# Side-chain changes in a minibinder against a DUF7572 domain-containing protein

## The starting design

The starting design was a helical minibinder of 79 residues, modelled against a DUF7572 domain-containing protein, possibly a single domain of it.

Target sequence: MTMRVQQVDVDMSGWCPVTRLYRTEDGEHIAVTVHDYMTANGSVAAFPATAEGFAVDLTPLWSTADAVTHEAALAMHGYILED

Starting binder: SRVARMLAGPEPLTAEELLQFIEDYKHMSPAERREARRAAMRRIRRLERMLAAAGGIDESLIAQLANMYNLASHFRELD

Predicted complex (target, then binder):
């Protein structure tokens, strides 16, 4: 199944992890964190989130080893990034 | 302050608590804001050490750290 998401403009820049907030077409939010802390391979995890970008569950909806970008991880899990 | 004490505690913070911290921060004196920012930074450093000790692969710690970076960003915007 394909789910459309739109990136929400929240500045979460800083050290690591790099997190972006997305709003799904059904009005929910996910926070997608790309992090390569302590490893060369990187990893990506997605968390259910509030509209303000806070994870509401510390257990991810999904995670992916070896993804290097937010866009690649989203595509791997059935999301279409819209703008 | 209550915000600084909760930030100093060991328990994971809920999204509701973090949102309340943002609201509380709006009404803090400069001295109280400094205390809260310092506590938030100490918690970030603790979480980074815990994540490093876990080899960088603890998803709960990653979520907690991401939430703290987000909280710090909200504090910075209010300053």
């Amino acid at each position: 199944m394909t789910m459309r998401v739109q990136q929400v403009d929240v500045d979460m820049s800083g050290w690591c992890p790099v997190t972006r907030l997305y709003r799904t077409e059904d009005g929910e939010h996910i926070a997608v964190t790309v992090h390569d802390y302590m490893t060369a391979n990187g990893s990506v995890a997605a968390f259910p989130a509030t509209a303000e970008g806070f994870a509401v569950d510390l257990t991810p909806l999904w995670s992916t080893a070896d993804a290097v970008t937010h866009e690649a991880a989203l595509a791997m899990h059935g999301y279409i990034l819209e703008d | 302050s209550r915000v600084a004490r909760m930030l100093a505690g060991p328990e994971p913070l809920t999204a509701e608590e973090l949102l309340q911290f943002i609201e509380d921060y709006k009404h803090m004196s400069p001295a109280e804001r400094r205390e809260a920012r310092r506590a938030a930074m100490r918690r970030i450093r603790r979480l980074e050490r815990m994540l490093a000790a876990a080899g960088g692969i603890d998803e709960s710690l990653i979520a907690q750290l991401a939430n703290m970076y987000n909280l710090a960003s909200h504090f910075r915007e209010l300053d």

Binder helix 4 formed most of the interface. Its Ile62 and Ala63 lay on the target's strands, while Asn67, Tyr69, Asn70 and Ser73 hydrogen-bonded to the backbone of target loops. Leu18, Leu19 and Ile22 of helix 2 joined helix 4 around target Phe54.

All structures and outcomes were computed rather than measured, with each change judged from a prediction of the interface. Each trial was made on, and compared with, the best design so far, called the template.

## Trial 1: Tyr69Gly

Tyr69Gly, in helix 4, was predicted to be advantageous and entered the template. The tyrosine had rested against target Trp15, Cys16 and Pro17 and hydrogen-bonded to the Cys16 backbone. Glycine instead bonded to Trp15 through its own backbone. Binder Leu65 left Pro17, and binder Glu77 came near target Asp11. Although glycine usually destabilizes helices, removing the ring may have let this one settle better against the loop.

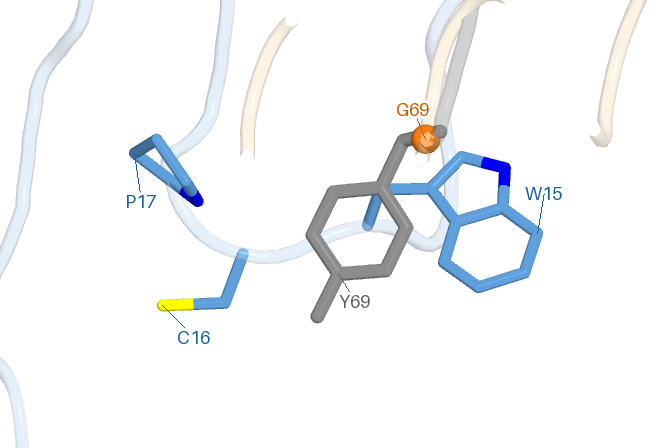
Tyr69Gly beside target Trp15, Cys16 and Pro17, with the old side chain in gray, the new residue in orange and target residues in blue. Only one of the repeated predictions is pictured each time, with dashes for its possible hydrogen bonds; the text follows the consensus of the predictions, so the two can differ.

## Trial 2: Glu48Gln

Glu48Gln, in helix 3, underperformed in silico and was dropped. Glutamate had only grazed target Tyr37, and glutamine made no consistent contact, while binder Ile62 gained packing against target Phe47. These shifts did not explain the loss, but the similar size of the two side chains suggested that the charge mattered.

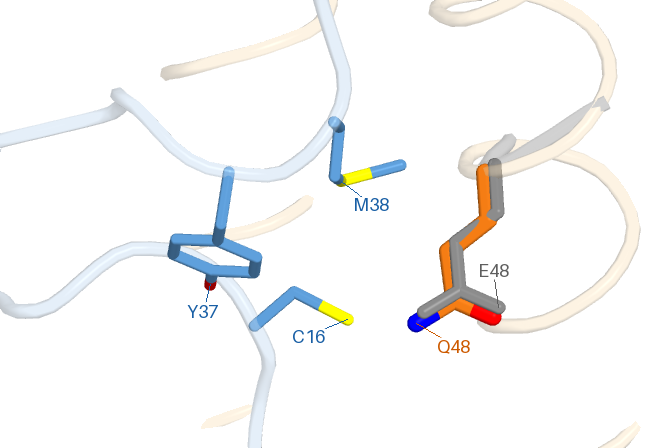
Glu48Gln with target Cys16, Tyr37 and Met38.

## Trial 3: Asn70Ser and Glu77Lys

Together, Asn70Ser and Glu77Lys in helix 4 were predicted to be tolerated, leaving the template unchanged. Serine kept the backbone hydrogen bond to target Gly53 and the contact with Phe54, but lost Met12 and the bond to Glu52. Lysine removed the like-charge pairing with target Asp11, and binder Ile62 and His74 gained packing. Gains and losses may have cancelled.

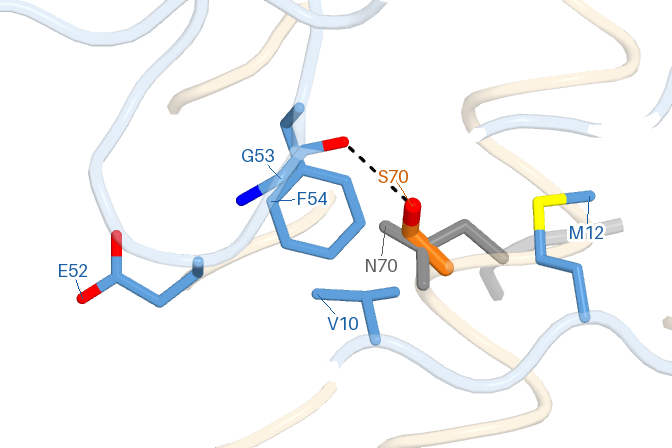
Asn70Ser with target Met12, Glu52, Gly53 and Phe54.

## Trial 4: Glu59Tyr

The predicted effect of Glu59Tyr, early in helix 4, was neutral, and it was not retained. Glutamate had touched target Pro60 and hydrogen-bonded to Ser63. Tyrosine gave up that bond and spread across Ala45, Phe47, Pro60 and Ser63, while binder Ala52 met target Met38. Covering more surface brought no evident benefit.

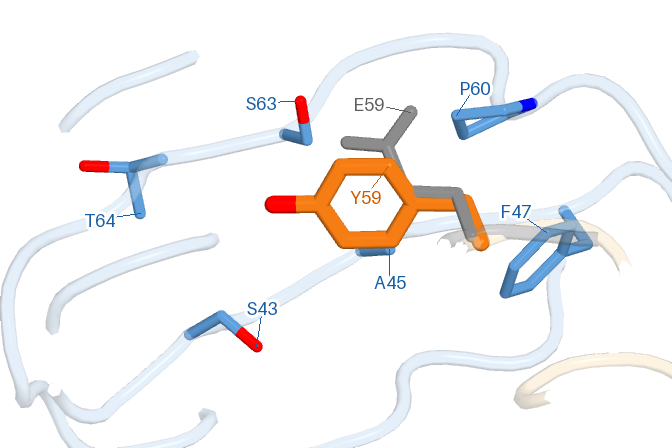
Glu59Tyr with target Ala45, Phe47, Pro60 and Ser63.

## Trial 5: Ile62Lys

Predicted binding was weaker with Ile62Lys in helix 4, so isoleucine stayed. It had nestled among target Pro17, Thr33 and His35, whereas lysine kept only His35 and hydrogen-bonded to Ser43. Binder Leu51 also lost target Tyr37, and binder Glu59 its bond to Ser63. A flexible, charged chain probably filled this site less well than a branched hydrophobic one.

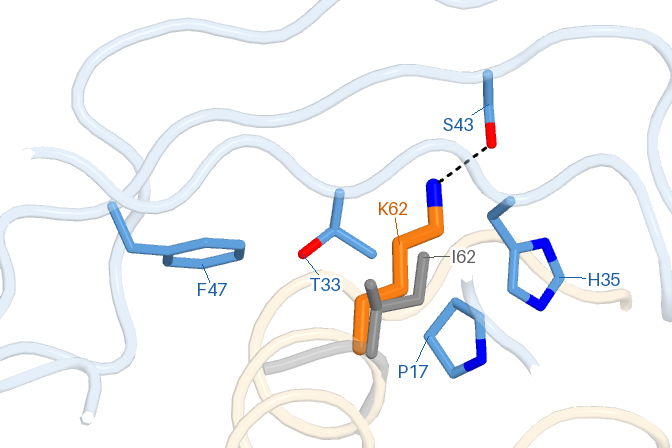
Ile62Lys with target Pro17, Thr33, His35 and Ser43.

## Trial 6: Ala52Asn and Gln64Ala

Ala52Asn in helix 3, combined with Gln64Ala in helix 4, was expected to reduce affinity and was discarded. Asparagine brushed target Tyr37, where alanine had made no stable contact. Shortening Gln64 removed most of its packing against target Leu58, which binder Pro12 also left. Uncovering Leu58 was a plausible cause, although neither change was tested alone.

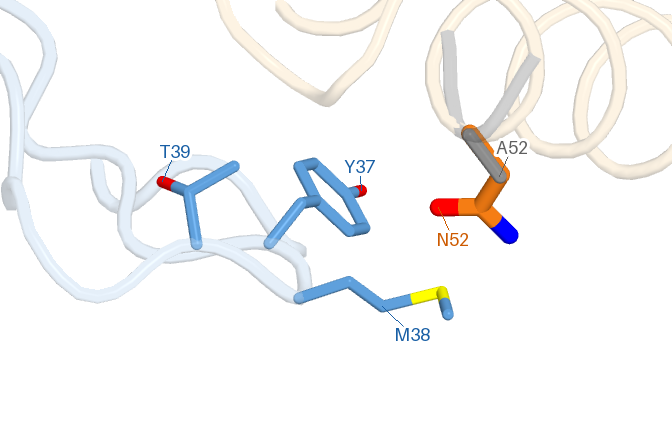
Ala52Asn with target Tyr37, Met38 and Thr39.

## Trial 7: Glu59Thr

Glu59Thr outperformed the template in silico and was carried forward. Threonine stayed against target Pro60 but lacked glutamate's hydrogen bond to Ser63. That bond appeared dispensable, since tyrosine had also lost it without penalty. No new contact explained the gain, though a compact side chain may have suited the start of helix 4.

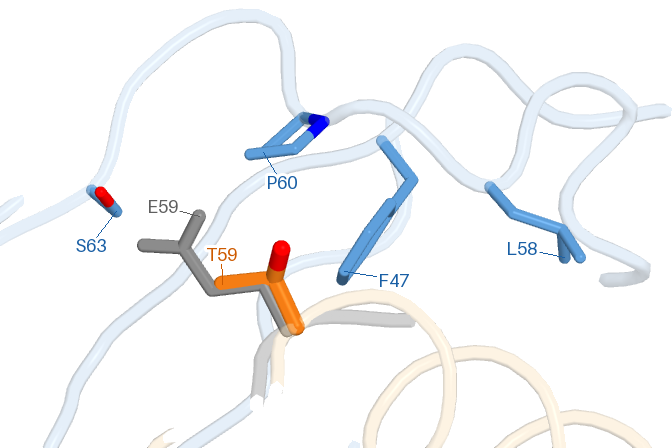
Glu59Thr with target Phe47, Leu58, Pro60 and Ser63.

## Trial 8: Glu48Val

Glu48Val was predicted to be severely damaging and was rejected. A faint contact with target Tyr37 gave way to an equally faint one with Met38. Binder Ile62 lost target Pro17, and binder Ser73 lost the hydrogen bond it made to Trp15 in the template. Valine is uncharged and a poor helix former, so it may have disturbed helix 3 and, indirectly, helix 4.

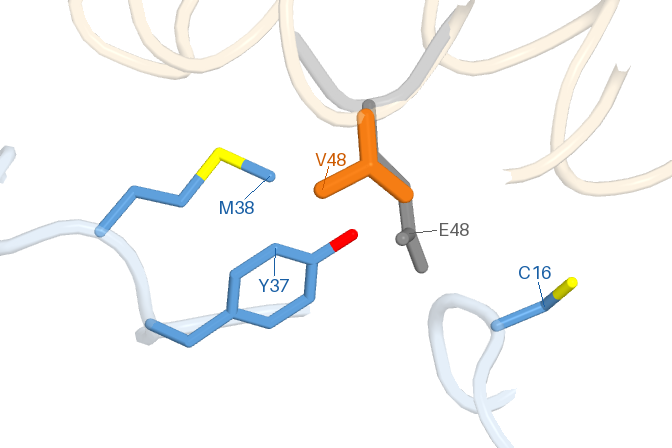
Glu48Val with target Cys16, Tyr37 and Met38.

## Trial 9: Ile22Val and His74Lys

With Ile22Val in helix 2 and His74Lys in helix 4, predicted binding was stronger, and both joined the template. Valine preserved the contact with target Phe54. Lysine, like histidine, lay against Phe54 and hydrogen-bonded to the Glu52 backbone, but it also packed along Glu52. A positive charge beside this acidic residue may have helped, although the two changes were not separated.

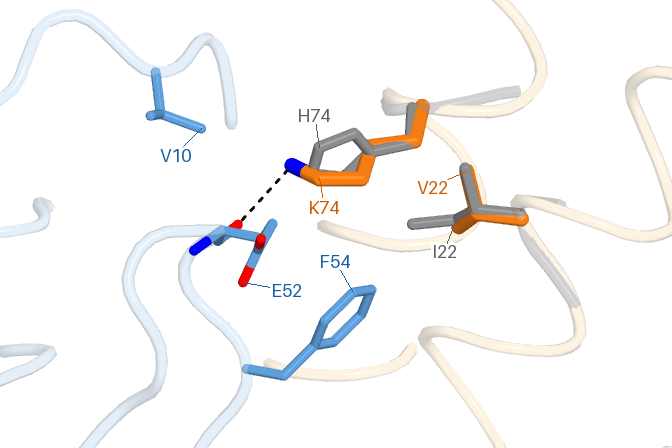
His74Lys and Ile22Val with target Val10, Glu52 and Phe54.

## Trial 10: Gln64Phe and Asn67Ile

The predicted effect of Gln64Phe with Asn67Ile, both in helix 4, was strongly negative, and neither was kept. The variant could not be placed reliably on the target, so its contacts were unknown. Gln64 had covered target Leu58, and Asn67 had touched Phe54 and Ala55 while hydrogen-bonding to the Ala55 backbone. An isoleucine side chain cannot make that bond, and phenylalanine may have crowded Leu58.

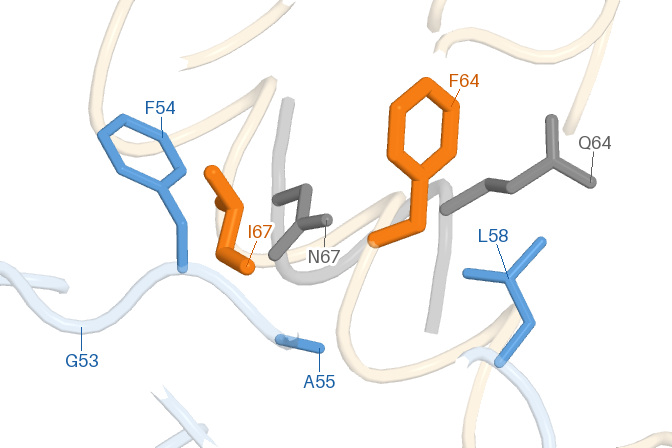
Asn67Ile and Gln64Phe, laid onto the earlier design's pose, with target Gly53, Phe54, Ala55 and Leu58.

## Trial 11: Arg76His

Arg76His, near the end of helix 4, underperformed in silico and was set aside. Arginine had only skimmed target Trp15, histidine made no lasting contact, and binder Leu65 regained target Pro17. The contacts offered no clear reason for the decline.

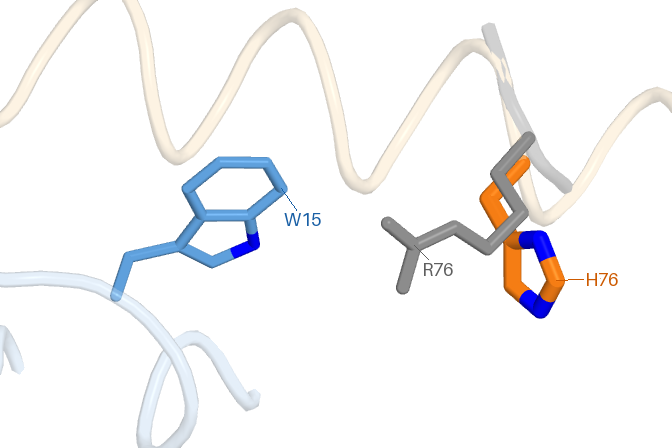
Arg76His with target Trp15.

## Trial 12: Met41Arg

Met41Arg, in helix 3, was expected to reduce affinity, and the template stood. Methionine had lain against target Trp15, whereas arginine found no stable partner on the target. The indole ring apparently favored a pliable nonpolar neighbor at this position.

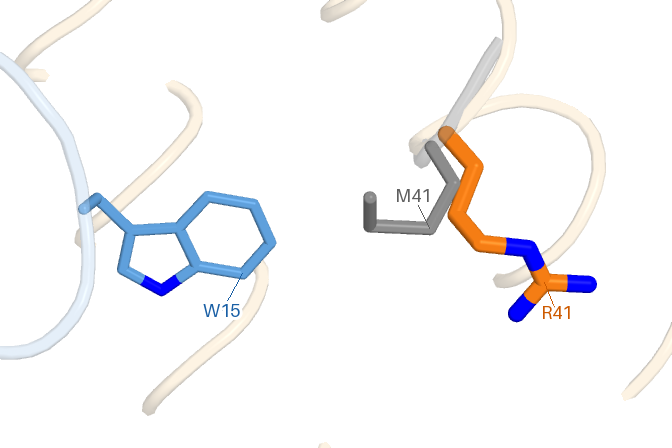
Met41Arg with target Trp15.

## Trial 13: Leu18Val and Glu77Arg

Leu18Val in helix 2 and Glu77Arg in helix 4 together weakened predicted binding and were not adopted. Valine still reached target Phe54, but binder Leu71 lost that ring and binder Pro12 lost target Leu58. Arginine relieved the like-charge pairing with target Asp11 while hardly contacting it. Looser hydrophobic packing may have outweighed that relief, though either change could have been responsible.

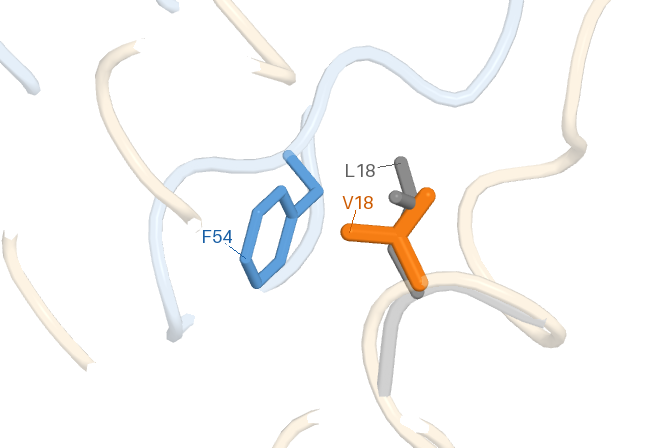
Leu18Val with target Phe54.

## Trial 14: Ala15Gly and Ile57Leu

Ala15Gly in helix 2, paired with Ile57Leu in the loop before helix 4, greatly underperformed in silico and was dropped. Alanine had rested on target Val56, whereas glycine only brushed Phe54 and Ala55. Leucine lost isoleucine's marginal contact with target Thr39. Removing the methyl group may have cost both packing and helix stability, but a role for the loop change could not be excluded.

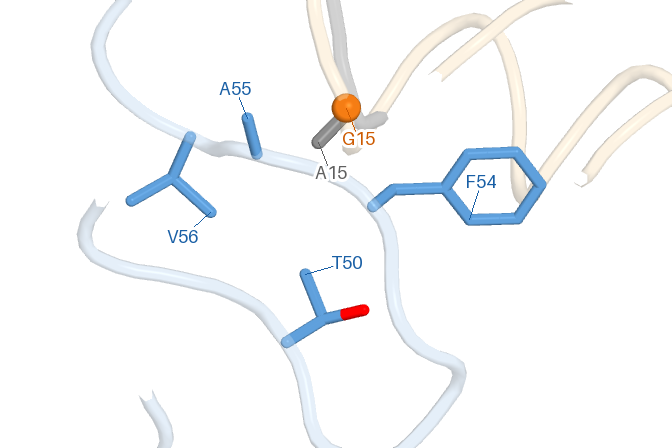
Ala15Gly with target Phe54, Ala55 and Val56.

## Trial 15: Thr59Ile and Asn67Gln

Predicted binding was much weaker with Thr59Ile and Asn67Gln in helix 4, and the template was retained. Isoleucine added target Phe47 to the Pro60 contact, while glutamine kept the Ala55 backbone bond but lost Phe54. Binder Leu65 and Asn70 gained packing, but Ile62 lost target Phe47 and Ser73 its bond to Trp15. Either larger side chain may have shifted the helix.

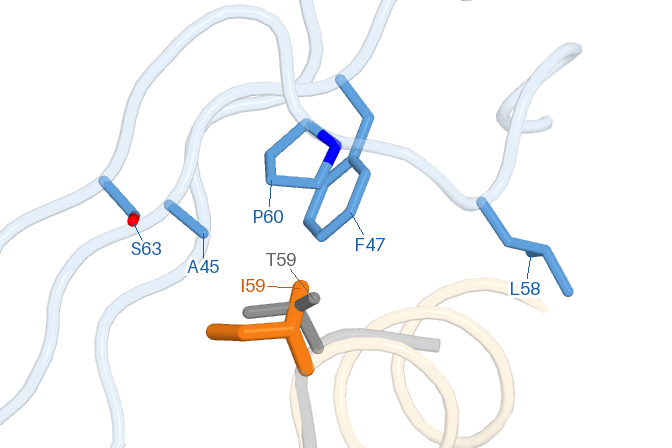
Thr59Ile with target Phe47, Leu58 and Pro60.

## Trial 16: Leu19Asp

Leu19Asp, in helix 2, was expected to reduce affinity sharply and was rejected. Leucine had packed against target Glu52 and Phe54. Aspartate still touched the ring but brought a negative charge close to Glu52. Binder Ser73 lost its bond to target Trp15, although binder Ala15 and Leu65 gained contacts. Repulsion and the cost of partly burying a carboxylate were the likely causes.

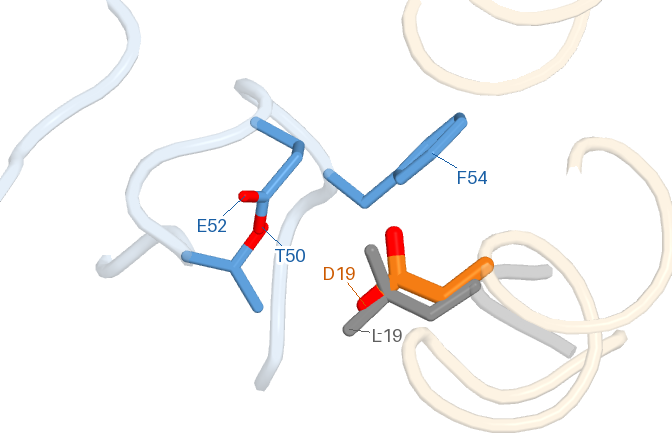
Leu19Asp with target Thr50, Glu52 and Phe54.

## Trial 17: Glu48Lys

Glu48Lys had a strongly negative predicted effect and was not kept. Lysine grazed target Tyr37, as glutamate had, along with Trp15 and Cys16, and binder Ser73 again lost its bond to Trp15. Glutamine, valine and lysine all removed the negative charge, suggesting that it served an indirect role, perhaps stabilizing the arginine-rich helix 3.

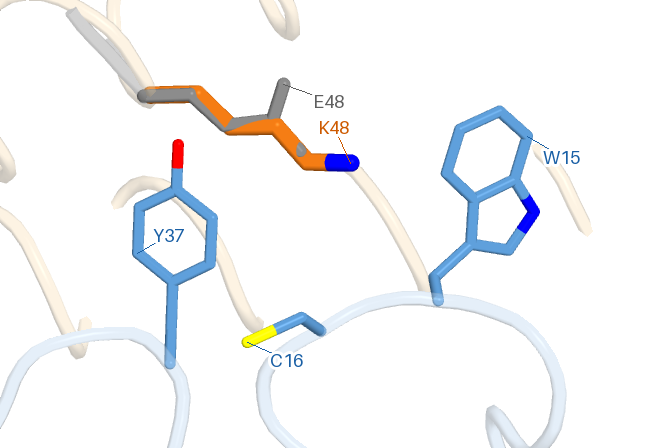
Glu48Lys with target Trp15, Cys16 and Tyr37.

## The final design

The best design arose in trial 9 and carried Ile22Val, Glu59Thr, Tyr69Gly and His74Lys. It far outperformed the starting design in silico, and its interface was predicted with confidence.

Final binder: SRVARMLAGPEPLTAEELLQFVEDYKHMSPAERREARRAAMRRIRRLERMLAAAGGIDTSLIAQLANMGNLASKFRELD

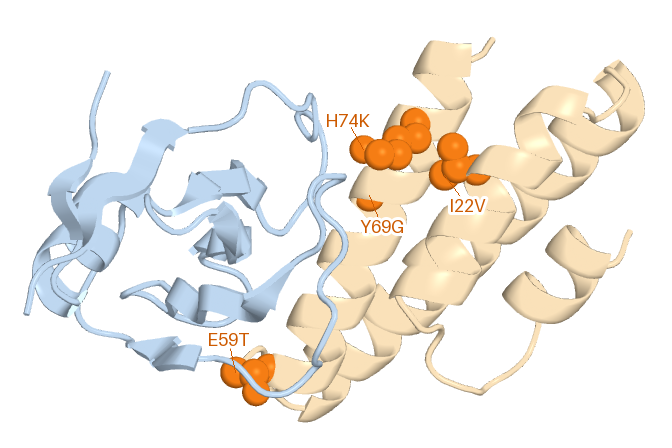
The final complex, with the target in pale blue, the binder in pale orange and side chains that differ from the start as orange spheres.

## What the predictions favored

The predictions favored a nonpolar surround for target Phe54, supplied by binder Leu18, Leu19, Val22 and Leu71, with Lys74 alongside target Glu52. Binder Asn67 and Asn70 offered short amides to the backbone of the same loop. Both pairs that replaced Asn67 fared very poorly, whereas serine at position 70 was tolerated alongside Glu77Lys.

Over the target's strands, the preferred binder residues were a hydrophobic Ile62 and a compact Thr59. Nearby, binder Ala15 covered target Val56, and Pro12, Ala63 and Gln64 covered target Leu58. At target Trp15, glycine was favored over tyrosine at binder position 69, with Met41, Ile44 and Ala72 providing packing and Ser73 a hydrogen bond that several of the poorest variants lost.

The predictions argued against an acid at binder position 19, positive charges at 41 and 62, and paired changes that thinned the packing on target Phe54, Val56 or Leu58. They also favored keeping binder Glu48 and Arg76, even though both scarcely reached the target.